Biochemist: The target is an ABM domain-containing protein from a Rhodobiaceae bacterium: MSQLVKGERIMAFTFIARMKIHPEKRDTFVEACQELEKATLENEEGCLYYKFYKLRDENSYAVIESFENEELDEAHQQTQHFKDIVPKLMECLDGTYVREFLDPLDS

The starting minibinder is: QRDELEELRKKVEYFFFIMQNKLDREIQRMRRRIRRDGGDGEEAEEELKFLEEQKERAQKLYNLFKEFFEEMLKLLQ

Co-folded model of the target and the binder:
């Protein structure tokens, strides 16, 4: 517990993002999610976790993302695979994309 | 042409997504700072309120863009 002053870059940068999808675009959305998961995990060494989930509410999904630090999450958003794939996901959104940041319990 | 309008839409949606992400991060940093320092510093809470207002303003601008895009599609039908 001697890390009471931590807050340094050793903390993982983690969030869950929840979104609703137009039902007629579900297959397109899922394909893009799988493409983004694969590209991110294969090409970004600082990615600790990257996975989309179906939520139990209708037409609702989430992604959980974790990177070694915040700067690596920013770099993720500048990759070519992000720029190529994310617009496909955004086209499927039915209006909501809400992030909730998650801190480690020892922060 | 419709294809060109859709390409523009995608670029604008990407930029709004990035801007919202940056605002989310700044808001989170400010909330952590306020929580950690234990202070009710009026200056820090005013900065947080300003950031939240900027996020709301960006969302309103995005909604106006979506309406503009839809009206342009009607003109092209």
């Amino acid at each position: 517990m001697s890390q009471l002053v931590k807050g340094e870059r050793i903390m993982a940068f983690t969030f869950i993002a929840r979104m609703k999808i137009h039902p007629e675009k579900r297959d397109t959305f899922v394909e893009a999610c799988q493409e983004l998961e694969k590209a991110t995990l294969e090409n970004e060494e600082g990615c600790l976790y990257y996975k989309f989930y179906k939520l139990r509410d209708e037409n609702s999904y989430a992604v959980i993302e974790s990177f070694e630090n915040e700067e690596l999450d920013e770099a993720h958003q500048q990759t070519q695979h992000f720029k190529d794939i994310v617009p496909k996901l955004m086209e499927c959104l039915d209006g909501t994309y809400v992030r909730e940041f998650l801190d480690p319990l020892d922060s | 042409q419709r294809d060109e309008l859709e390409e523009l839409r995608k670029k604008v949606e990407y930029f709004f997504f990035i801007m919202q992400n940056k605002l989310d991060r700044e808001i989170q940093r400010m909330r952590r700072r306020i929580r950690r320092d234990g202070g009710d510093g009026e200056e820090a809470e005013e900065e947080l309120k300003f950031l939240e207002e900027q996020k709301e303003r960006a969302q309103k601008l995005y909604n106006l863009f979506k309406e503009f895009f839809e009206e342009m599609l009607k003109l092209l039908q």

Structural biologist: Every structure and outcome here is a model's prediction, and none is a measurement.

Biochemist: True or false: the binder with Q28R and R29N would outperform the starting design.

Structural biologist: False, it is predicted to underperform. On the binder's first helix, Q28 rests against target F101 and R29 forms a salt bridge with target E70. Asparagine cannot keep that charge pairing, but the variant has no reliable pose, so I cannot blame either replacement alone.

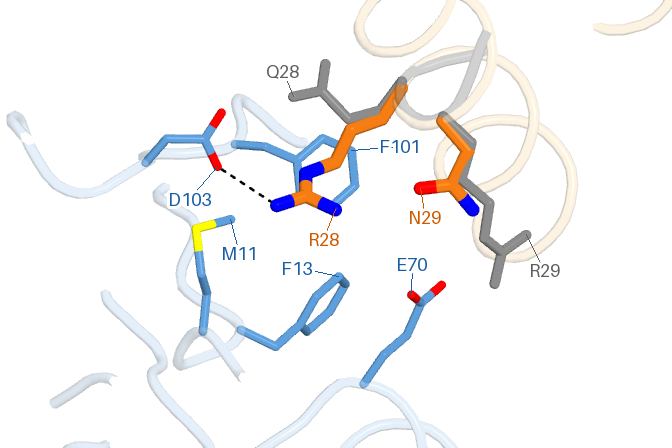
Binder replacements Q28R and R29N near target E70, F101 and D103, with old side chains gray, new ones orange and target residues blue. In every panel, a dashed line is a polar contact in that particular model; the text counts only contacts that most of the models share.

Biochemist: What's the binding outcome of R25Y, R29Y, R32V and R35H together?

Structural biologist: A predicted reduction. These binder arginines pair with acidic target residues: R25 with D73, R29 with E70, and R32 and R35 with D103. Removing so much complementary charge at once may be why no convincing placement emerges.

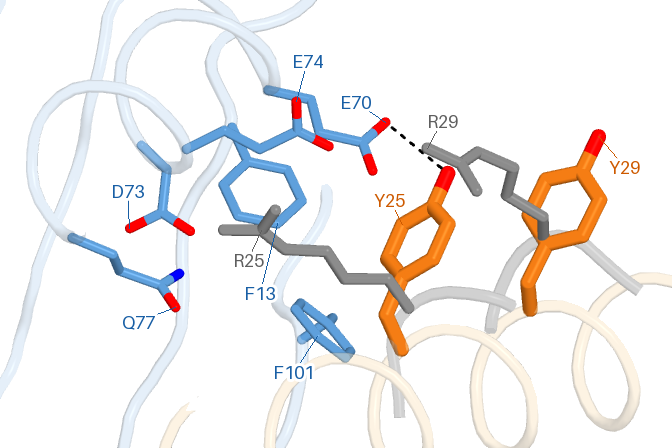
Binder R25Y and R29Y near target F13, E70, D73 and E74.

Biochemist: If we introduced R25V alone, should we expect the binder to improve?

Structural biologist: Yes, a large improvement is expected. Binder R25 lies against target F13, E70 and E74 and pairs with D73. Valine keeps only the packing on F13 and E70, while binder R32 picks up target M11. A compact hydrophobic side chain may fit this pose better than a long charged one. This becomes the running best.

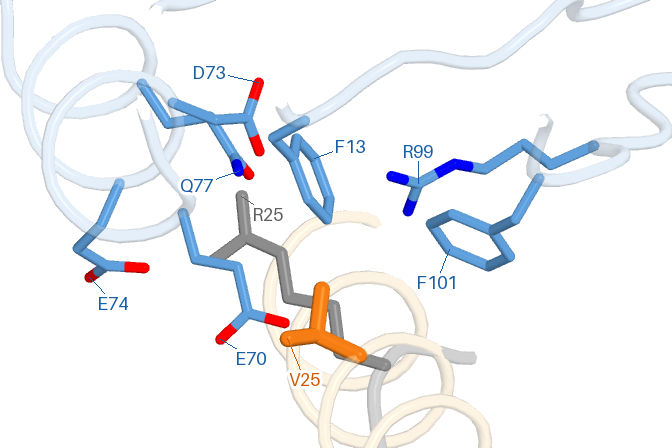
Binder R25V near target F13, E70, D73 and E74.

Biochemist: Predict the consequence of N21K with V25R for target engagement.

Structural biologist: Probably much weaker engagement. Binder N21 hydrogen-bonds to target Q77 and R99. Lysine packs on both and bonds to target Y97, but puts its positive charge beside R99. The restored arginine pairs with target D73 and E74 and misses the valine's contact with F13. Repulsion and lost packing could both contribute.

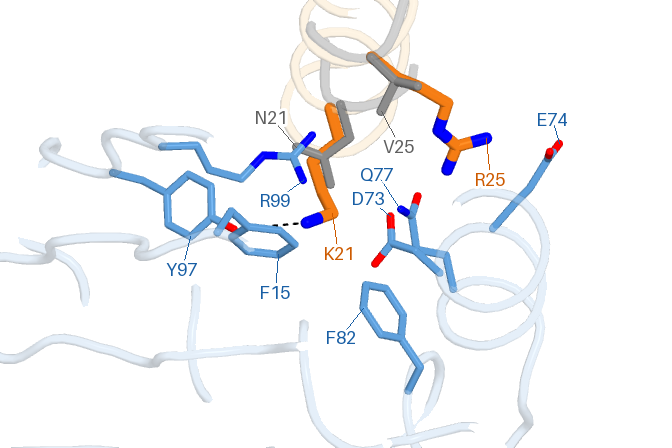
Binder V25R and N21K near target D73, E74, Q77, Y97 and R99.

Biochemist: True or false: R35H would beat the running best.

Structural biologist: False, the two are predicted to tie. Binder R35 forms a salt bridge with D103 in a target loop, and histidine makes no lasting contact. That bridge seems dispensable, so the replacement offers nothing and is not kept.

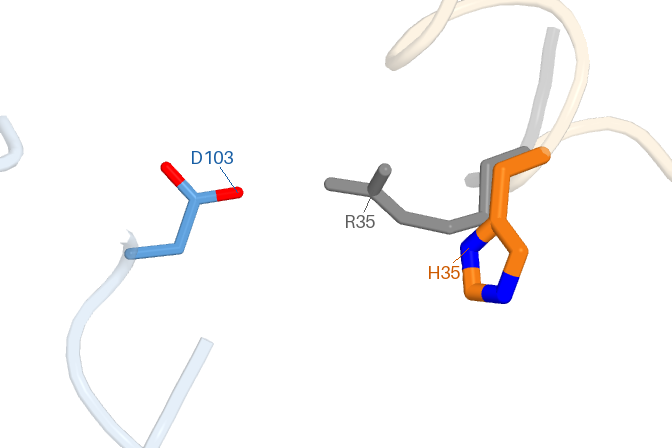
Binder R35H near target D103.

Biochemist: What does F17E do to binding?

Structural biologist: It brings a large predicted reduction. Binder F17 sits on a hydrophobic patch formed by target F82, V86, M90 and Y97. With glutamate, the model cannot settle on a pose. Burying a charge there is probably costly, and this lone replacement marks the position as an anchor.

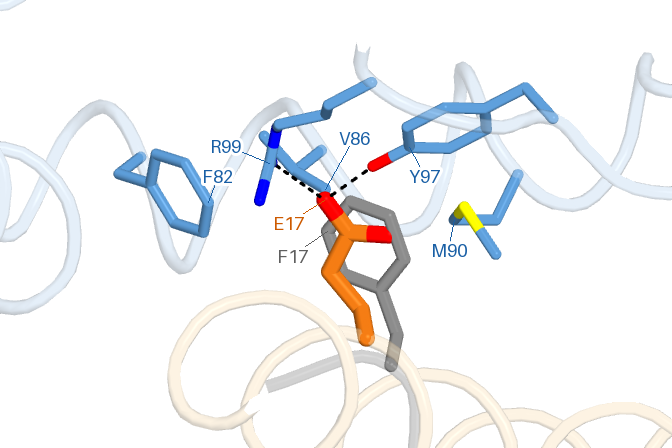
Binder F17E near target F82, V86, M90 and Y97.

Biochemist: Should we expect an improvement from K10E, Y14W, F17M and K22E?

Structural biologist: No, expect a decline. Binder residue 10 moves from target E91 to P87. W14 gives up the tyrosine's contact with P87 but reaches target Q77, Q78 and K83. M17 covers the same patch as phenylalanine, and residue 22 stays off the target. The contacts don't single out a cause.

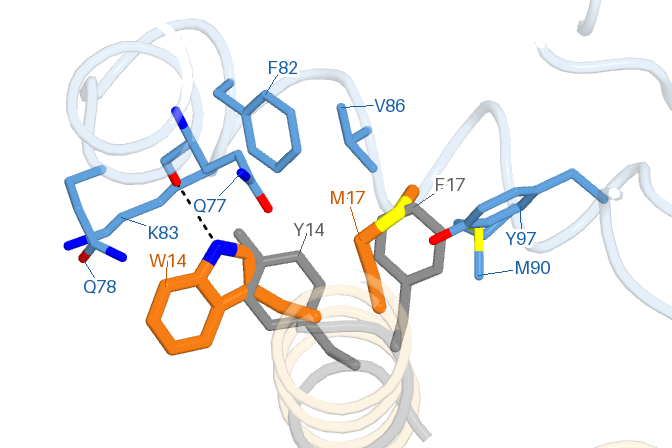
Binder Y14W and F17M near target Q77, F82, K83, M90 and Y97.

Biochemist: How would Y14W with K22Y affect engagement?

Structural biologist: It would probably weaken it. Binder Y14 packs on target F82 and P87, and tryptophan spreads onto K83, V86 and M90 as well. Residue 22 still makes no steady contact. Binder K10 and I18 lose their packing on target E91 and F82, respectively, so the larger ring may displace its neighbours.

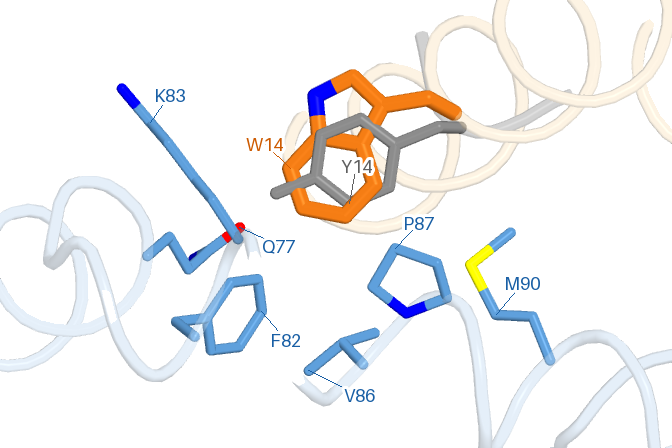
Binder Y14W near target F82, K83, V86, P87 and M90.

Biochemist: True or false: F17Y, N21K, V25R and Q59D together would outperform the running best.

Structural biologist: True, the prediction favors them, and this becomes the running best. The pose shifts. Binder Y17 keeps the hydrophobic patch and adds target Q77. K21 now pairs with target D73, bonds to Q77 and packs on F15 and R99. R25 lies on target F13 and F101 and pairs with E70. On the binder's second helix, D59 reaches target T96, where glutamine had no steady contact.

N21K and V25R fared badly by themselves, so F17Y, Q59D or both make the difference, perhaps by favoring a pose that gives those positive charges better partners.

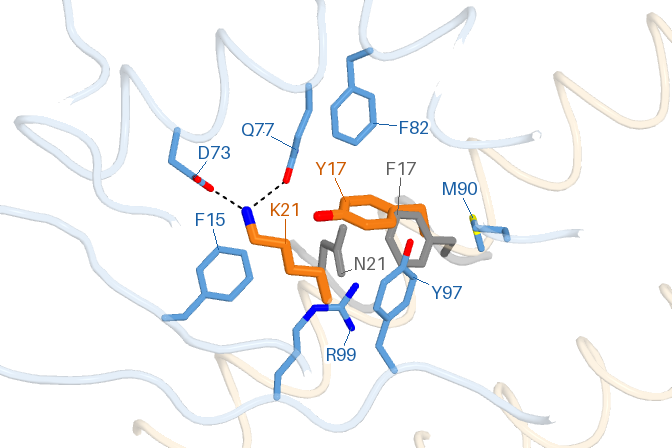
Binder F17Y and N21K near target F15, D73, Q77, F82, Y97 and R99.

Biochemist: What's the outcome of Y14R with D24V?

Structural biologist: A large reduction in predicted binding, with no dependable pose. Binder Y14 packs on target Q77, F82 and K83 and hydrogen-bonds to Q78 and the Q77 backbone. Binder D24 pairs with target R99. Losing either the ring or the salt bridge could explain it.

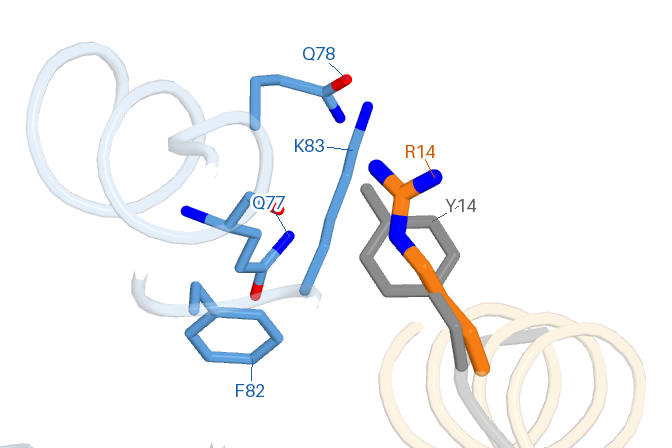
Binder Y14R, overlaid on the earlier design's pose, near target Q77, Q78, F82 and K83.

Biochemist: If we introduced R32I and R36L, should the binder improve?

Structural biologist: No, expect a steep decline. Binder R32 pairs with target D103, whereas R36 has no stable partner. Isoleucine cannot make that salt bridge, which makes it the likelier culprit, though the variant's placement is too uncertain to confirm this.

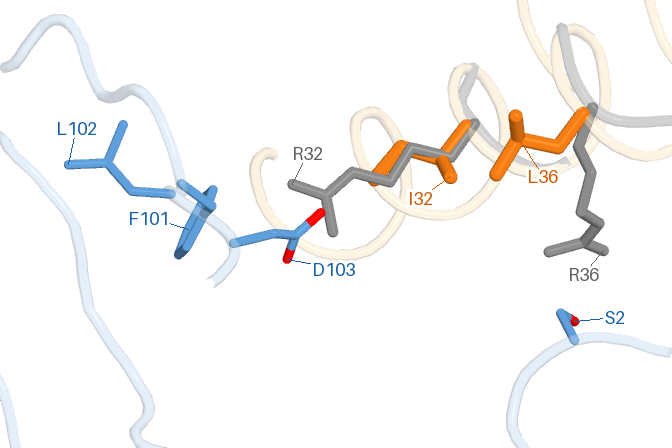
Binder R32I and R36L, overlaid on the earlier design's pose, near target F101, L102 and D103.

Biochemist: Predict the consequence of Q20H, R25E, Y62E and E70L.

Structural biologist: Probably far weaker engagement, and no credible pose. Binder Q20 and E70 only graze the target. R25E, however, puts an acid where arginine paired with the target's own E70, and Y62E removes a ring that packs on target M90 and T96. Either could be damaging.

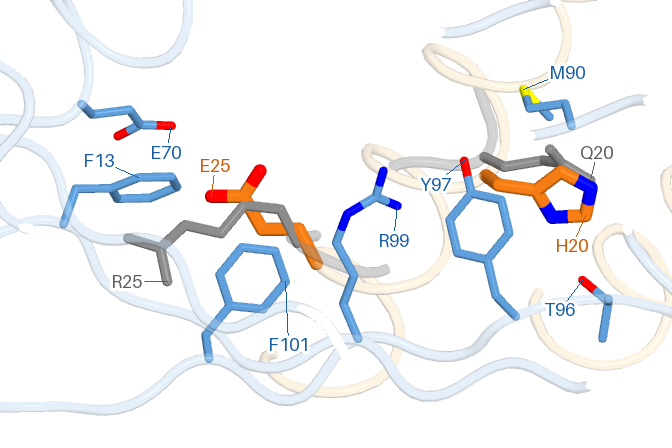
Binder R25E and Q20H near target F13, E70, M90, R99 and F101.

Biochemist: True or false: E13L with N63K would bind better than the running best.

Structural biologist: True, according to the model, and both are carried forward. Binder E13 lies on target P87 and M90, close to the like charge of E91. Leucine keeps the packing without that repulsion. Binder residue 63 only brushes the target before and after, while binder K66 trades a backbone hydrogen bond at target G95 for one at M90. Leucine is the plausible driver, but it is not tested alone.

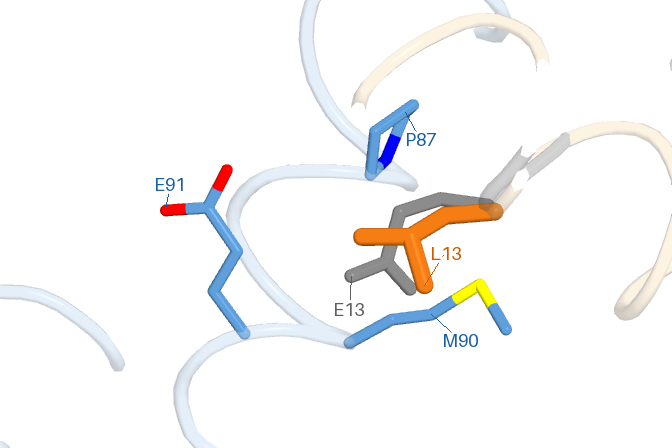
Binder E13L near target P87, M90 and E91.

Biochemist: What becomes of binding with L13Q, Q28G, L61G and Y62H?

Structural biologist: It is predicted to fall sharply, leaving no trustworthy pose. Binder L13 packs on target P87 and M90, Q28 bonds to the target F101 backbone, and Y62 bonds to the target M90 backbone. All are altered at once. Binder L61 has no steady target contact, but glycines could also destabilize the helices.

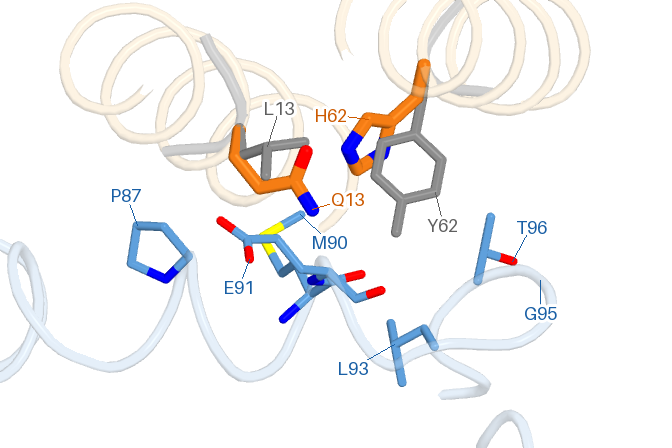
Binder Y62H and L13Q, overlaid on the earlier design's pose, near target P87, M90, E91 and T96.

Biochemist: Would you expect Y17W, R32E, K66P and E70Q to help?

Structural biologist: No, expect a large decline. Binder W17 keeps the hydrophobic patch but loses target Q77. E32 faces target D103 with a like charge. P66 loses the lysine's bonds to the target M90 and L93 backbone and may distort the second helix. Binder Q70 drops a salt bridge with target K25. The damage could be shared.

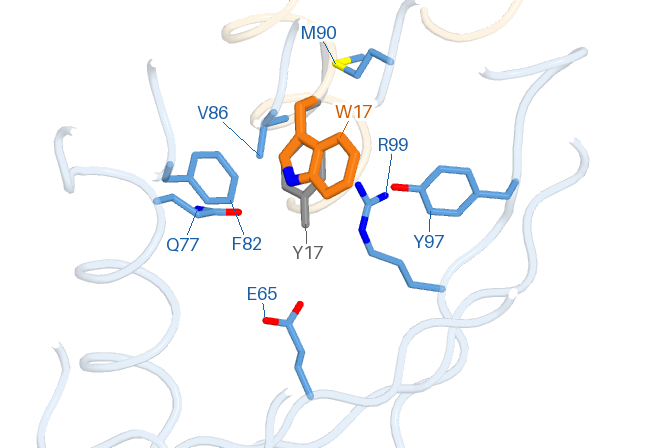
Binder Y17W near target Q77, F82, V86, M90 and Y97.

Biochemist: Predict what L64D and M72K do to engagement.

Structural biologist: Probably nothing meaningful. Neither of these positions on the binder's second helix holds a contact with the target, before or after, which may explain the tolerance. The running best stays.

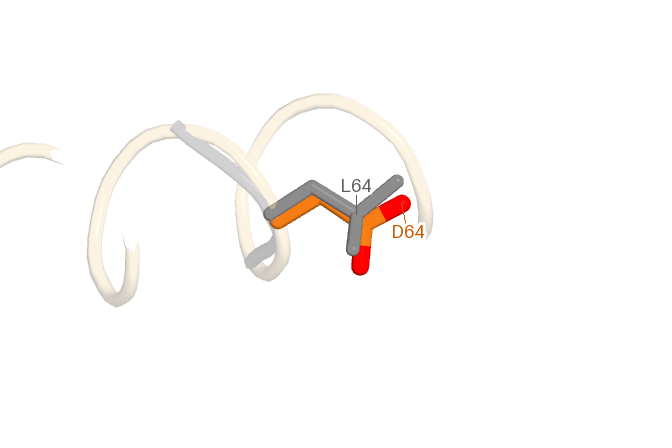
Binder L64D, with no target residue close enough to be drawn.

Biochemist: True or false: R9K, I18N, R29H and K66W would outperform the running best.

Structural biologist: False, the variant is predicted to do far worse, and its pose is unresolved. Binder R9 pairs with target E91, I18 packs on target Q77, and R29 only skims target E70. Tryptophan cannot reproduce the backbone bonds of the K66 amine, a plausible cost, though nothing isolates it.

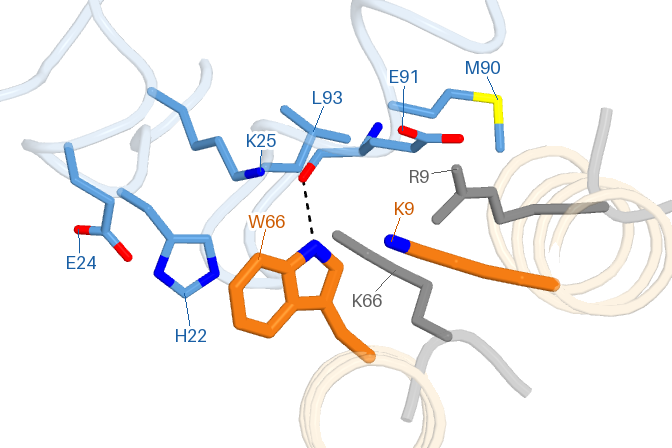
Binder K66W and R9K near target K25, M90, E91 and L93.

Biochemist: What's the binding outcome of L13F with I18L?

Structural biologist: No meaningful shift is predicted. The binder's new phenylalanine keeps target P87 and M90 and adds E91, while leucine rests on target Q77 as isoleucine does. Both sites seem to accept another hydrophobic side chain, and neither replacement is kept.

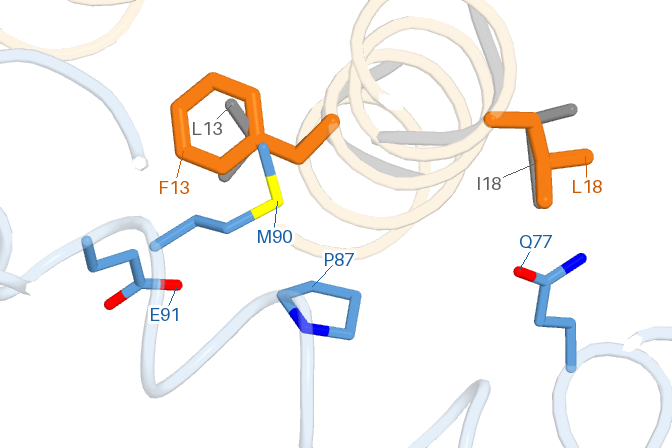
Binder L13F and I18L near target Q77, P87, M90 and E91.

Biochemist: Which design is best overall?

Structural biologist: The one carrying E13L, F17Y, N21K, Q59D and N63K, with residue 25 back to arginine. It has a confidently modelled interface and far better predicted binding than the start: QRDELEELRKKVLYFFYIMQKKLDREIQRMRRRIRRDGGDGEEAEEELKFLEEQKERADKLYKLFKEFFEEMLKLLQ

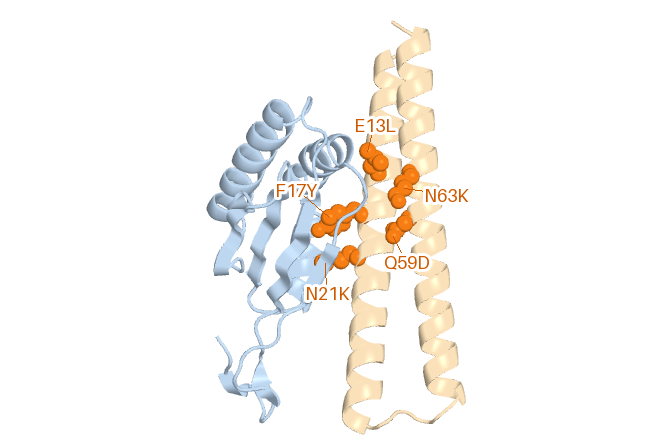
The final complex, with the target pale blue, the binder pale orange and side chains that differ from the start as orange spheres.

Biochemist: What does this target want from a binder?

Structural biologist: The predictions favor a hydrophobic centre: an aromatic ring at binder 17 over target F82, V86, M90 and Y97, tyrosine at 14 beside it, and leucine or phenylalanine at 13 on target P87 and M90.

Around that centre they favor complementary charges, with binder R9 on target E91, K21 on D73, D24 on R99, R25 on E70 and R32 on D103. The choices at 21 and 25 depend on the pose, since valine does better at 25 in the starting context. On the second helix, binder Y62 and K66 hold the target backbone around M90. Most of this evidence comes from grouped replacements, so individual contributions remain uncertain.

The predictions argue against a charge at binder 17 and, less directly, against acids at 13, 25 or 32, tryptophan at 14, and glycine or proline within the helices.